Mutating a nanobody against a LysR family transcriptional regulator

Target, a LysR family transcriptional regulator from Ramlibacter sp. WS9 (possibly a single domain of it): MEAAQRVSFIQREPNLARLDLVSLRLVLLCTELGSLSLAAGASNLSLSGASGRVARIERAYGRKLFIRQARGLEPTVEGVIVARHARRVLDVLGEMSQSLAQARPCYPA

Starting nanobody, numbered sequentially along its chain: QVQLVESGGGSVQAGGSLRLSCAASGSISSIDVMAWFRQAPGKGREGVAVISGGGSYADAVKGRFTISQDNAKNTLYLQMNSLKPEDTAMYYCAAYSSYYPPSGARPSPSRRYWGQGTQVTVSS

The two are predicted to dock like this:
């Protein structure tokens, strides 16, 4: 584990203020629900708040993640890529929660 | 390890009503989103309604369907009024958990759970 070797990830890291866990989960939910309004509801966001978050990510990467269709929201190839990685990030957080649940509590008795 | 069991499906004539139920059991305290999906024959699965505080709906069902839950019974409902033949589909309950299941639960990376579905058929 070397501090010098971690620099390449940080140098390619997007602006974290524009790419947060709430926004990653929102992109995943948009792909799964097919509707920005349903995904906003599932995320406890207003529709305008959800729309703003998706737009912010799209500007940060310079890529459209979704296209509007007659039937609702469809992911682009880039949207599928983001959603797949969002799932992996959320799975890692789930593993962390599982590890914490298995850790022995520190009780006075 | 959440189990979801749907019920209340059936056949009804256009204009009729049905109430779907979804009973949730297991480690349900980790669930932060519940939803109804549907899949018509030969079509992809689509979201119908989601509840997280308040209800949100797909455009095709707004004003006709109402999602609700009974916290005392851990049961999700979908009241479907003014049913149309295009509402014919297998209806699925879904739950999204923000936690990975504890050790000893099924070793799955998925944080979404599905029921087996209940058939709704609307005849003209």
């Amino acid at each position: 584990m070397e501090a010098a070797q971690r620099v390449s990830f940080i140098q390619r890291e997007p602006n974290l203020a524009r790419l947060d866990l709430v926004s990653l989960r929102l992109v995943l939910l948009c792909t799964e629900l097919g509707s920005l309004s349903l995904a906003a509801g599932a995320s406890n966001l207003s529709l305008s708040g959800a729309s703003g978050r998706v737009a912010r990510i799209e500007r940060a990467y310079g890529r459209k993640l979704f296209i509007r269709q007659a039937r609702g929201l469809e992911p682009t190839v880039e949207g599928v890529i983001v959603a797949r990685h969002a799932r992996r990030v959320l799975d890692v957080l789930g593993e962390m929660s599982q590890s914490l649940a298995q850790a022995r509590p520190c009780y006075p008795a | 390890q959440v189990q979801l069991v749907e019920s209340g499906g059936g056949s009804v004539q256009a204009g009729g009503s049905l109430r779907l139920s979804c009973a949730a059991s297991g480690s349900i305290s980790s669930i932060d989103v519940m939803a109804w999906f549907r899949q018509a024959p030969g079509k992809g699965r689509e979201g119908v309604a989601v509840i997280s505080g308040g209800g949100s709906y797909a455009d095709a069902v707004k004003g006709r369907f109402t999602i609700s839950q009974d916290n005392a019974k851990n049961t999700l409902y979908l009241q479907m009024n003014s049913l149309k033949p295009e509402d014919t589909a297998m209806y699925y309950c879904a739950a999204y958990s923000s936690y990975y299941p504890p050790s000893g639960a099924r070793p799955s990376p998925s944080r979404r759970y599905w029921g087996q579905g209940t058939q709704v058929t609307v005849s003209s």

The site was largely helical. In the starting model, the binder's CDR2 lay against target Leu38, Gly41 and Ala42, and its framework Phe37 against Leu33. Binder Asp32, in CDR1, formed a salt bridge with target Arg25, while CDR3 reached target Glu32, Leu90, Asp91 and Gly94.

All structures and binding effects here are predictions, not experimental measurements. Each step mutated the incumbent, the best design so far, and was compared with it.

Step 1 was p.Ser56Thr, at a CDR2 serine that rested on target Leu38. Computed binding was essentially unchanged, and the starting design stayed. Thr56 met Gly41 instead, and the pose shifted, bringing binder Tyr96 against target Glu32 and Leu33 but breaking the hydrogen bond from binder Ser52 to Asn44. Gains and losses apparently cancelled.

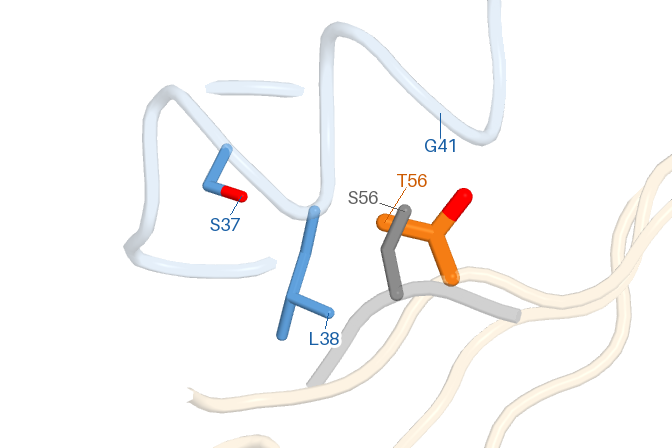
The p.Ser56Thr mutation near target Ser37, Leu38 and Gly41, with the old side chain gray, the new one orange and target residues blue. The close-ups each come from a single predicted structure, whose polar contacts are dashed; only those that persist from model to model count as bonds in the text.

Step 2 combined p.Tyr99His/p.Arg111Asn in CDR3. Tyr99 only grazed target Ser97, whereas Arg111 lay against Leu90, hydrogen-bonded to its backbone and formed a salt bridge with Asp91. The variant was a poorer predicted binder and was dropped. It could not be placed reliably on the target. Short, neutral asparagine cannot make that salt bridge, a plausible cause, though His99 may have contributed.

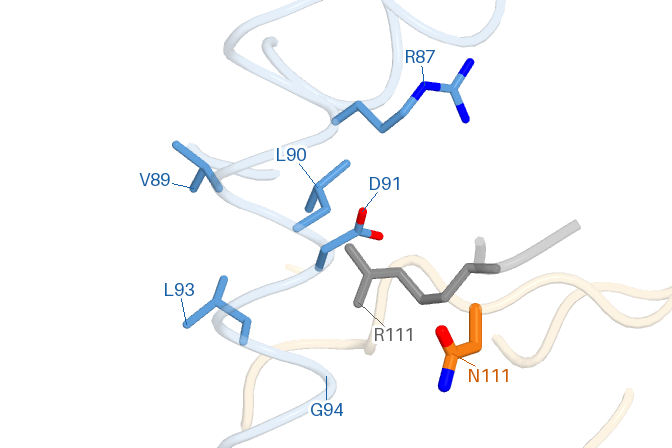
The p.Arg111Asn mutation beside target Arg87, Leu90 and Asp91.

Step 3 introduced p.Ser98Thr at a CDR3 position with no consistent target contact. It was predicted to improve binding and became the incumbent. Thr98 hydrogen-bonded to target Arg25, perhaps because its added methyl group held the hydroxyl in a useful orientation. The pose shifted, with the same secondary gains and losses as in step 1, which points to the Arg25 bond as the likely advantage.

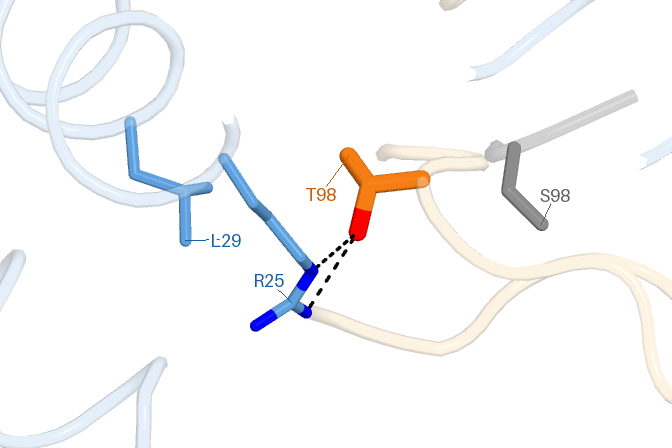
The p.Ser98Thr mutation near target Arg25 and Leu29, with the old binder overlaid on the new pose.

Step 4 brought p.Val50Leu/p.Ser56Asp/p.Ser103Asp/p.Pro109Ala. In CDR2, Val50 sat against target Leu38, and Ser56 brushed Ser37, Leu38 and Gly41. In CDR3, Ser103 had no lasting contact and Pro109 leaned on Arg87. Computed binding went down sharply, and the variant was discarded. No dependable pose emerged. Extra bulk or charge against the uncharged Leu38 patch could have been responsible, as could a loop loosened by losing its proline.

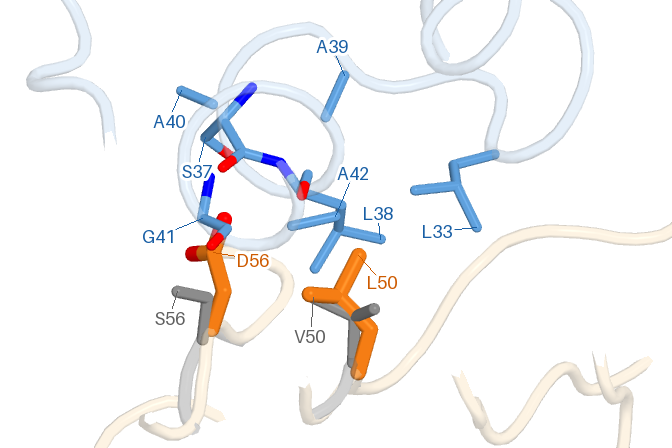
The p.Val50Leu/p.Ser56Asp mutations, overlaid on the earlier pose near target Leu33, Leu38 and Gly41.

Step 5, p.Thr98Asn/p.Tyr99Trp, replaced two residues that now hydrogen-bonded to target Arg25, with Tyr99 also lying against it. The variant was inferior by the score and was not kept. Its placement was uncertain. Asparagine presents its polar groups differently from threonine, and tryptophan is bulkier than tyrosine, so either might have spoiled the fit around Arg25.

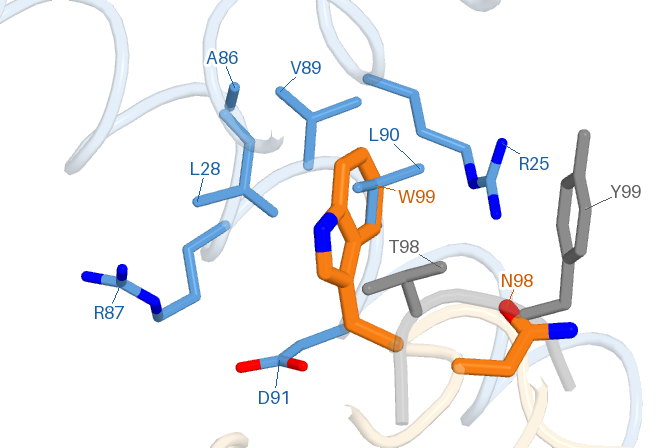
The p.Thr98Asn/p.Tyr99Trp mutations, overlaid on the earlier pose near target Arg25, Leu28 and Leu90.

Step 6 paired p.Tyr99Gly/p.Ser110Pro, changing the same tyrosine on target Arg25 and a CDR3 serine touching Arg87. This was predicted to impair binding severely, so the incumbent stood. The model found no convincing arrangement. Glycine removes the side chain and frees the backbone, while proline restricts it, and either could have reshaped CDR3.

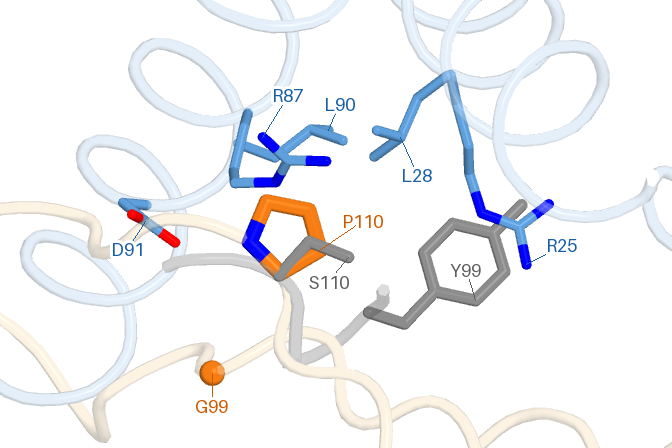
The p.Tyr99Gly/p.Ser110Pro mutations, overlaid on the earlier pose near target Arg25, Arg87 and Leu90.

Step 7 tried p.Ala35Gly/p.Ser52His/p.Tyr99Lys/p.Ser110Gln. Ala35, in CDR1, lightly touched target Leu33, and Ser52, in CDR2, nestled against Ala42 and hydrogen-bonded to its backbone. Tyr99 and Ser110 still met Arg25 and Arg87, respectively. The variant was expected to be a much weaker binder and was set aside, with no trustworthy pose. Histidine may have crowded Ala42, or lysine repelled Arg25, but the mutations could not be judged separately.

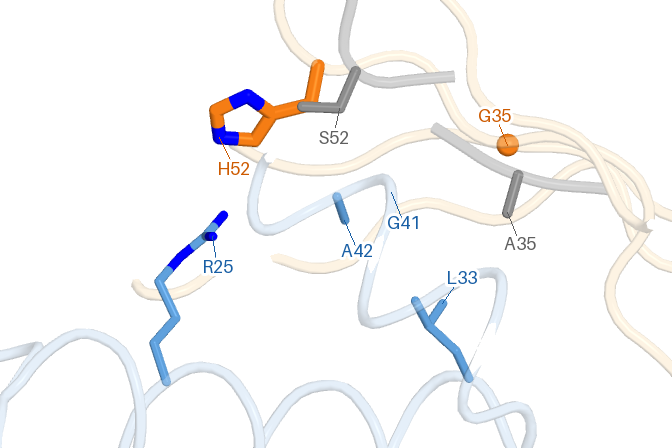
The p.Ala35Gly/p.Ser52His mutations near target Arg25, Leu33 and Ala42.

Step 8 was p.Gly53Asp/p.Ser56Gly, both in CDR2. Gly53 had no regular target contact, and Ser56 skimmed Ser37, Leu38 and Gly41. Computed binding went up, and this became the incumbent. Asp53 formed a salt bridge with target Arg25 and a backbone-to-backbone hydrogen bond with Ala42, while Gly56 remained in light contact. Binder Ser52 switched its hydrogen bond to Arg25, and binder Gly55 bonded to the Gly41 backbone. The added charge pair probably helped, and glycine may have let the loop settle closer.

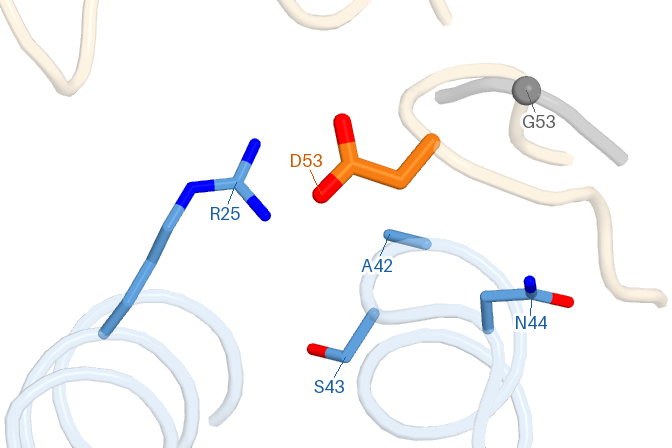
The p.Gly53Asp mutation near target Arg25, Ala42 and Asn44, with the old binder overlaid on the new pose.

Step 9, p.Asp32Ser/p.Asp53Ser, exchanged both aspartates that formed salt bridges with target Arg25. The result was a far poorer predicted binder and was rejected. No pose could be assigned with confidence. Serine can hydrogen-bond but cannot balance a positive charge, so these bridges probably anchored the complex, although their individual worth remained unknown.

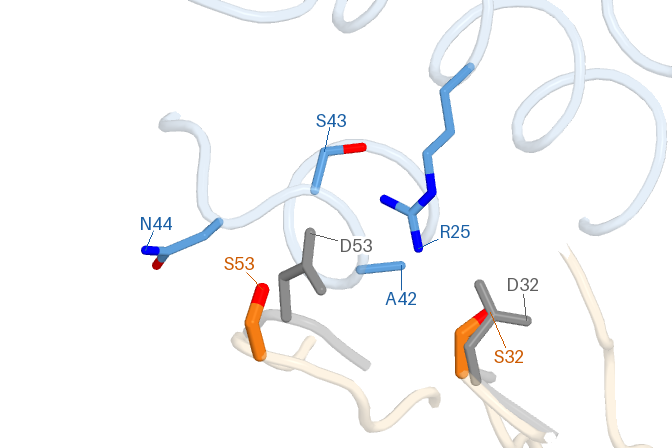
The p.Asp32Ser/p.Asp53Ser mutations around target Arg25, Ala42 and Asn44.

Step 10 combined p.Gly55Thr/p.Tyr100Arg. Gly55 made a backbone hydrogen bond with target Gly41, and Tyr100, in CDR3, lay on Gly94 and Gln98. The pair was superior by the score and was carried forward. Thr55 kept the backbone bond. Arg100 lay against Asp91 and made a backbone hydrogen bond to it, while binder Pro101 lost contact with that residue. Positive charge may have suited this acidic neighbor, but no new salt bridge appeared, and neither mutation was tested alone.

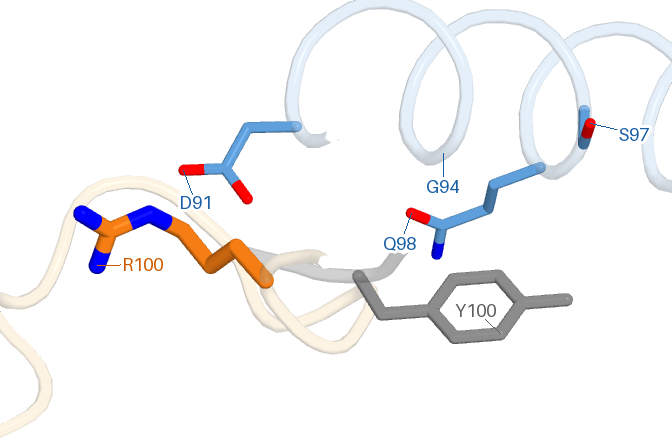
The p.Tyr100Arg mutation near target Asp91, Gly94 and Gln98.

Step 11 introduced p.Val33Leu/p.Gly56Asp. Val33, in CDR1, made slight contact with target Arg25 and Leu29, as Gly56 did with Leu38 and Gly41. Computed binding fell steeply, leaving the incumbent in place. The variant had no reliable pose. As in step 4, an aspartate at position 56 would have lacked a charged partner near Leu38, though the larger Leu33 of the binder could also have interfered.

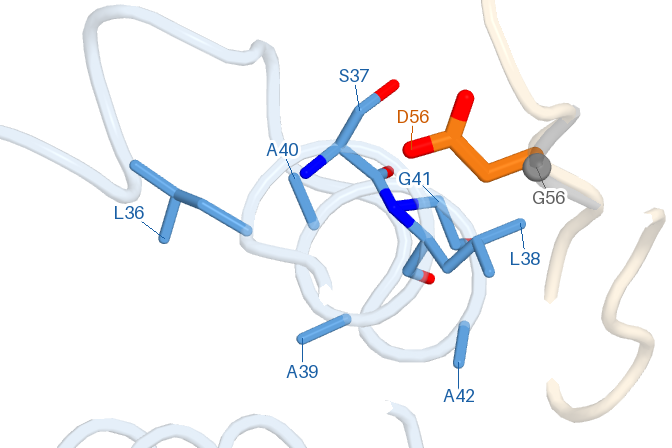
The p.Gly56Asp mutation, overlaid on the earlier pose near target Ser37, Leu38 and Gly41.

Step 12 was p.Tyr57Asn/p.Ala58Leu, in CDR2. Tyr57 made a backbone hydrogen bond to target Ser37, and Ala58 grazed Leu38. The pair was predicted to impair binding greatly and was dropped. Both new residues merely brushed Gly41, and binder Asp53 lost its bonds to Arg25 and Ala42. The loop seemed to have been reseated, at a cost that new contacts from binder Val33, Val50 and Ser52 did not repay.

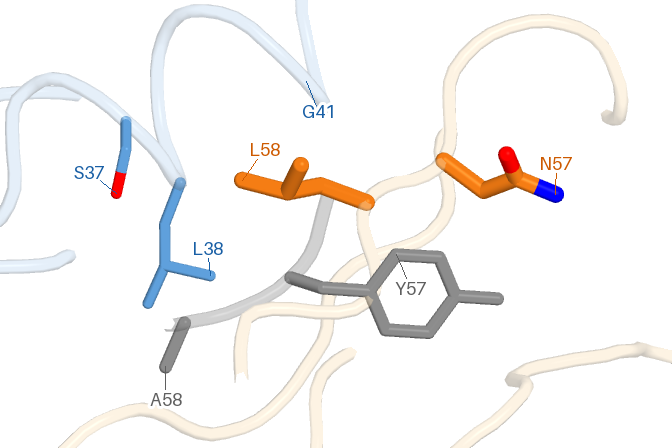
The p.Tyr57Asn/p.Ala58Leu mutations near target Ser37, Leu38 and Gly41, with the old binder overlaid on the new pose.

Step 13 tried p.Tyr99Leu/p.Pro102Arg in CDR3. Tyr99 now rested on target Leu90, and Pro102 only just reached Gln98. Predicted binding stayed about level, so the incumbent remained. Leu99 kept the Leu90 contact, Arg102 made a backbone hydrogen bond to Gln98, and binder Pro101 also met Gln98. A nonpolar side chain seemed sufficient at position 99 in this background.

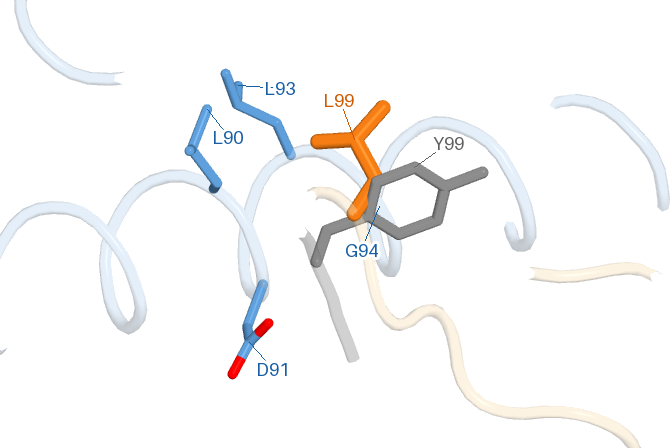
The p.Tyr99Leu mutation near target Leu90, Asp91 and Leu93.

Step 14 brought p.Thr55Val/p.Tyr99Phe/p.Pro102Arg/p.Ala105Ser. Thr55 held the backbone bond with target Gly41, Tyr99 touched Leu90, Pro102 skimmed Gln98, and Ala105, in CDR3, had no stable contact. This variant was expected to be a stronger binder and became the incumbent. Val55 preserved the backbone bond, Phe99 contacted both Arg25 and Leu90, Arg102 lay against Glu95, and Ser105 stayed clear of the target. A ring between arginine and leucine is an attractive explanation, but Phe99 was not isolated, and Arg102 had already appeared in step 13 without a net gain.

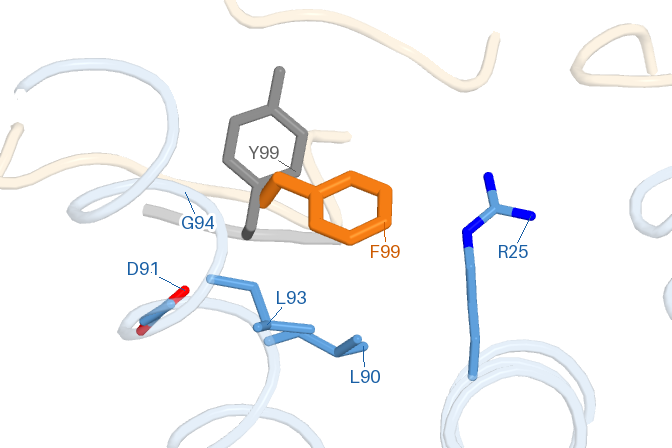
The p.Tyr99Phe mutation near target Arg25, Leu90 and Leu93.

Step 15, p.Tyr96Phe, removed the hydroxyl from a CDR3 tyrosine that lay against target Glu32 and hydrogen-bonded to it. Computed binding hardly moved, and the mutation was not adopted. Phe96 contacted Leu29, Glu32 and Leu33, and binder Thr98, Arg102 and Arg112 gained contacts too. Broader packing apparently made up for the missing hydrogen bond.

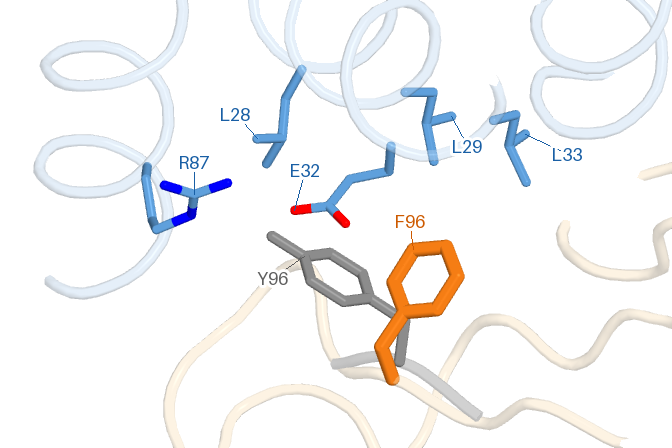
The p.Tyr96Phe mutation near target Leu29, Glu32 and Leu33.

Step 16 paired p.Ser52Asn/p.Thr98Val. Both original residues hydrogen-bonded to target Arg25, with Ser52 also touching Ala42 and Thr98 lying against Arg25 and Leu28. The variant was far inferior by the score and was discarded. Asn52 bonded to the Ala42 backbone instead, and Val98, shaped like threonine but lacking its hydroxyl, could only lean on Arg25. Binder Asp32 lost its salt bridge, Phe99 its Arg25 contact, and Gly54 its bond to Ala42. The network around Arg25 appeared to have unravelled.

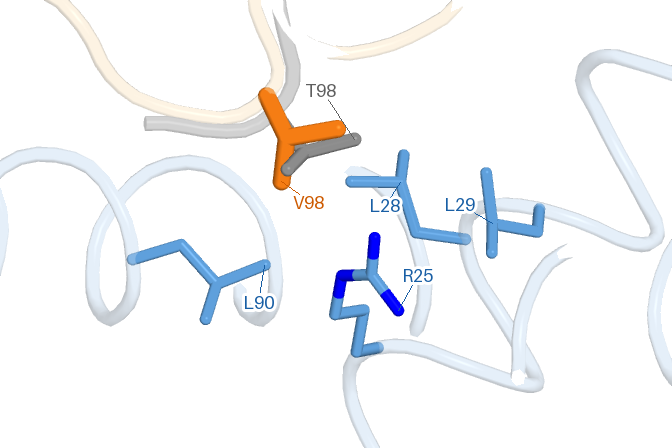
The p.Thr98Val mutation near target Arg25, Leu28 and Leu29.

The best design overall came from step 14 and carried p.Gly53Asp/p.Gly55Val/p.Ser56Gly/p.Ser98Thr/p.Tyr99Phe/p.Tyr100Arg/p.Pro102Arg/p.Ala105Ser. It was a far better predicted binder than the start, with a confidently modelled interface.

Final sequence: QVQLVESGGGSVQAGGSLRLSCAASGSISSIDVMAWFRQAPGKGREGVAVISDGVGYADAVKGRFTISQDNAKNTLYLQMNSLKPEDTAMYYCAAYSTFRPRSGSRPSPSRRYWGQGTQVTVSS

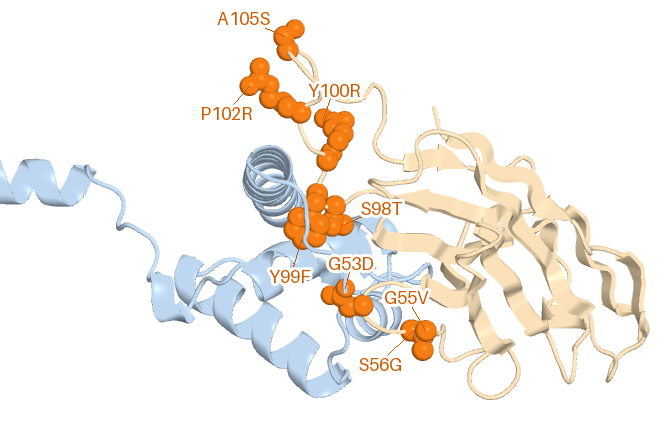
The whole final complex, with the target pale blue, the binder pale orange and side chains differing from the start as orange spheres.

Above all, the predictions favored surrounding target Arg25 with acidic side chains at binder positions 32 and 53 and small hydroxyl-bearing ones at 52 and 98. Threonine at 98 was the only gain traced to a single mutation. They also favored a hydrophobic residue at 99 against Leu90, with phenylalanine reaching Arg25 too, and either tyrosine or phenylalanine at 96. Binder Phe37 and Val50 covered target Leu33, while CDR2 used backbone hydrogen bonds along Ser37, Gly41 and Ala42, accepting glycine, threonine or valine at 55. Arginines at 111 and 112 paired with target Asp91 and Glu32, and those at 100 and 102 lay by Asp91 and Glu95.

The predictions disfavored removing partners of Arg25 or the Arg111 salt bridge, placing aspartate at 56, enlarging binder positions 33, 50 or 52, and replacing Tyr57 and Ala58 together. Each of these warnings came from combined mutations, so the blame on any one residue remains an inference.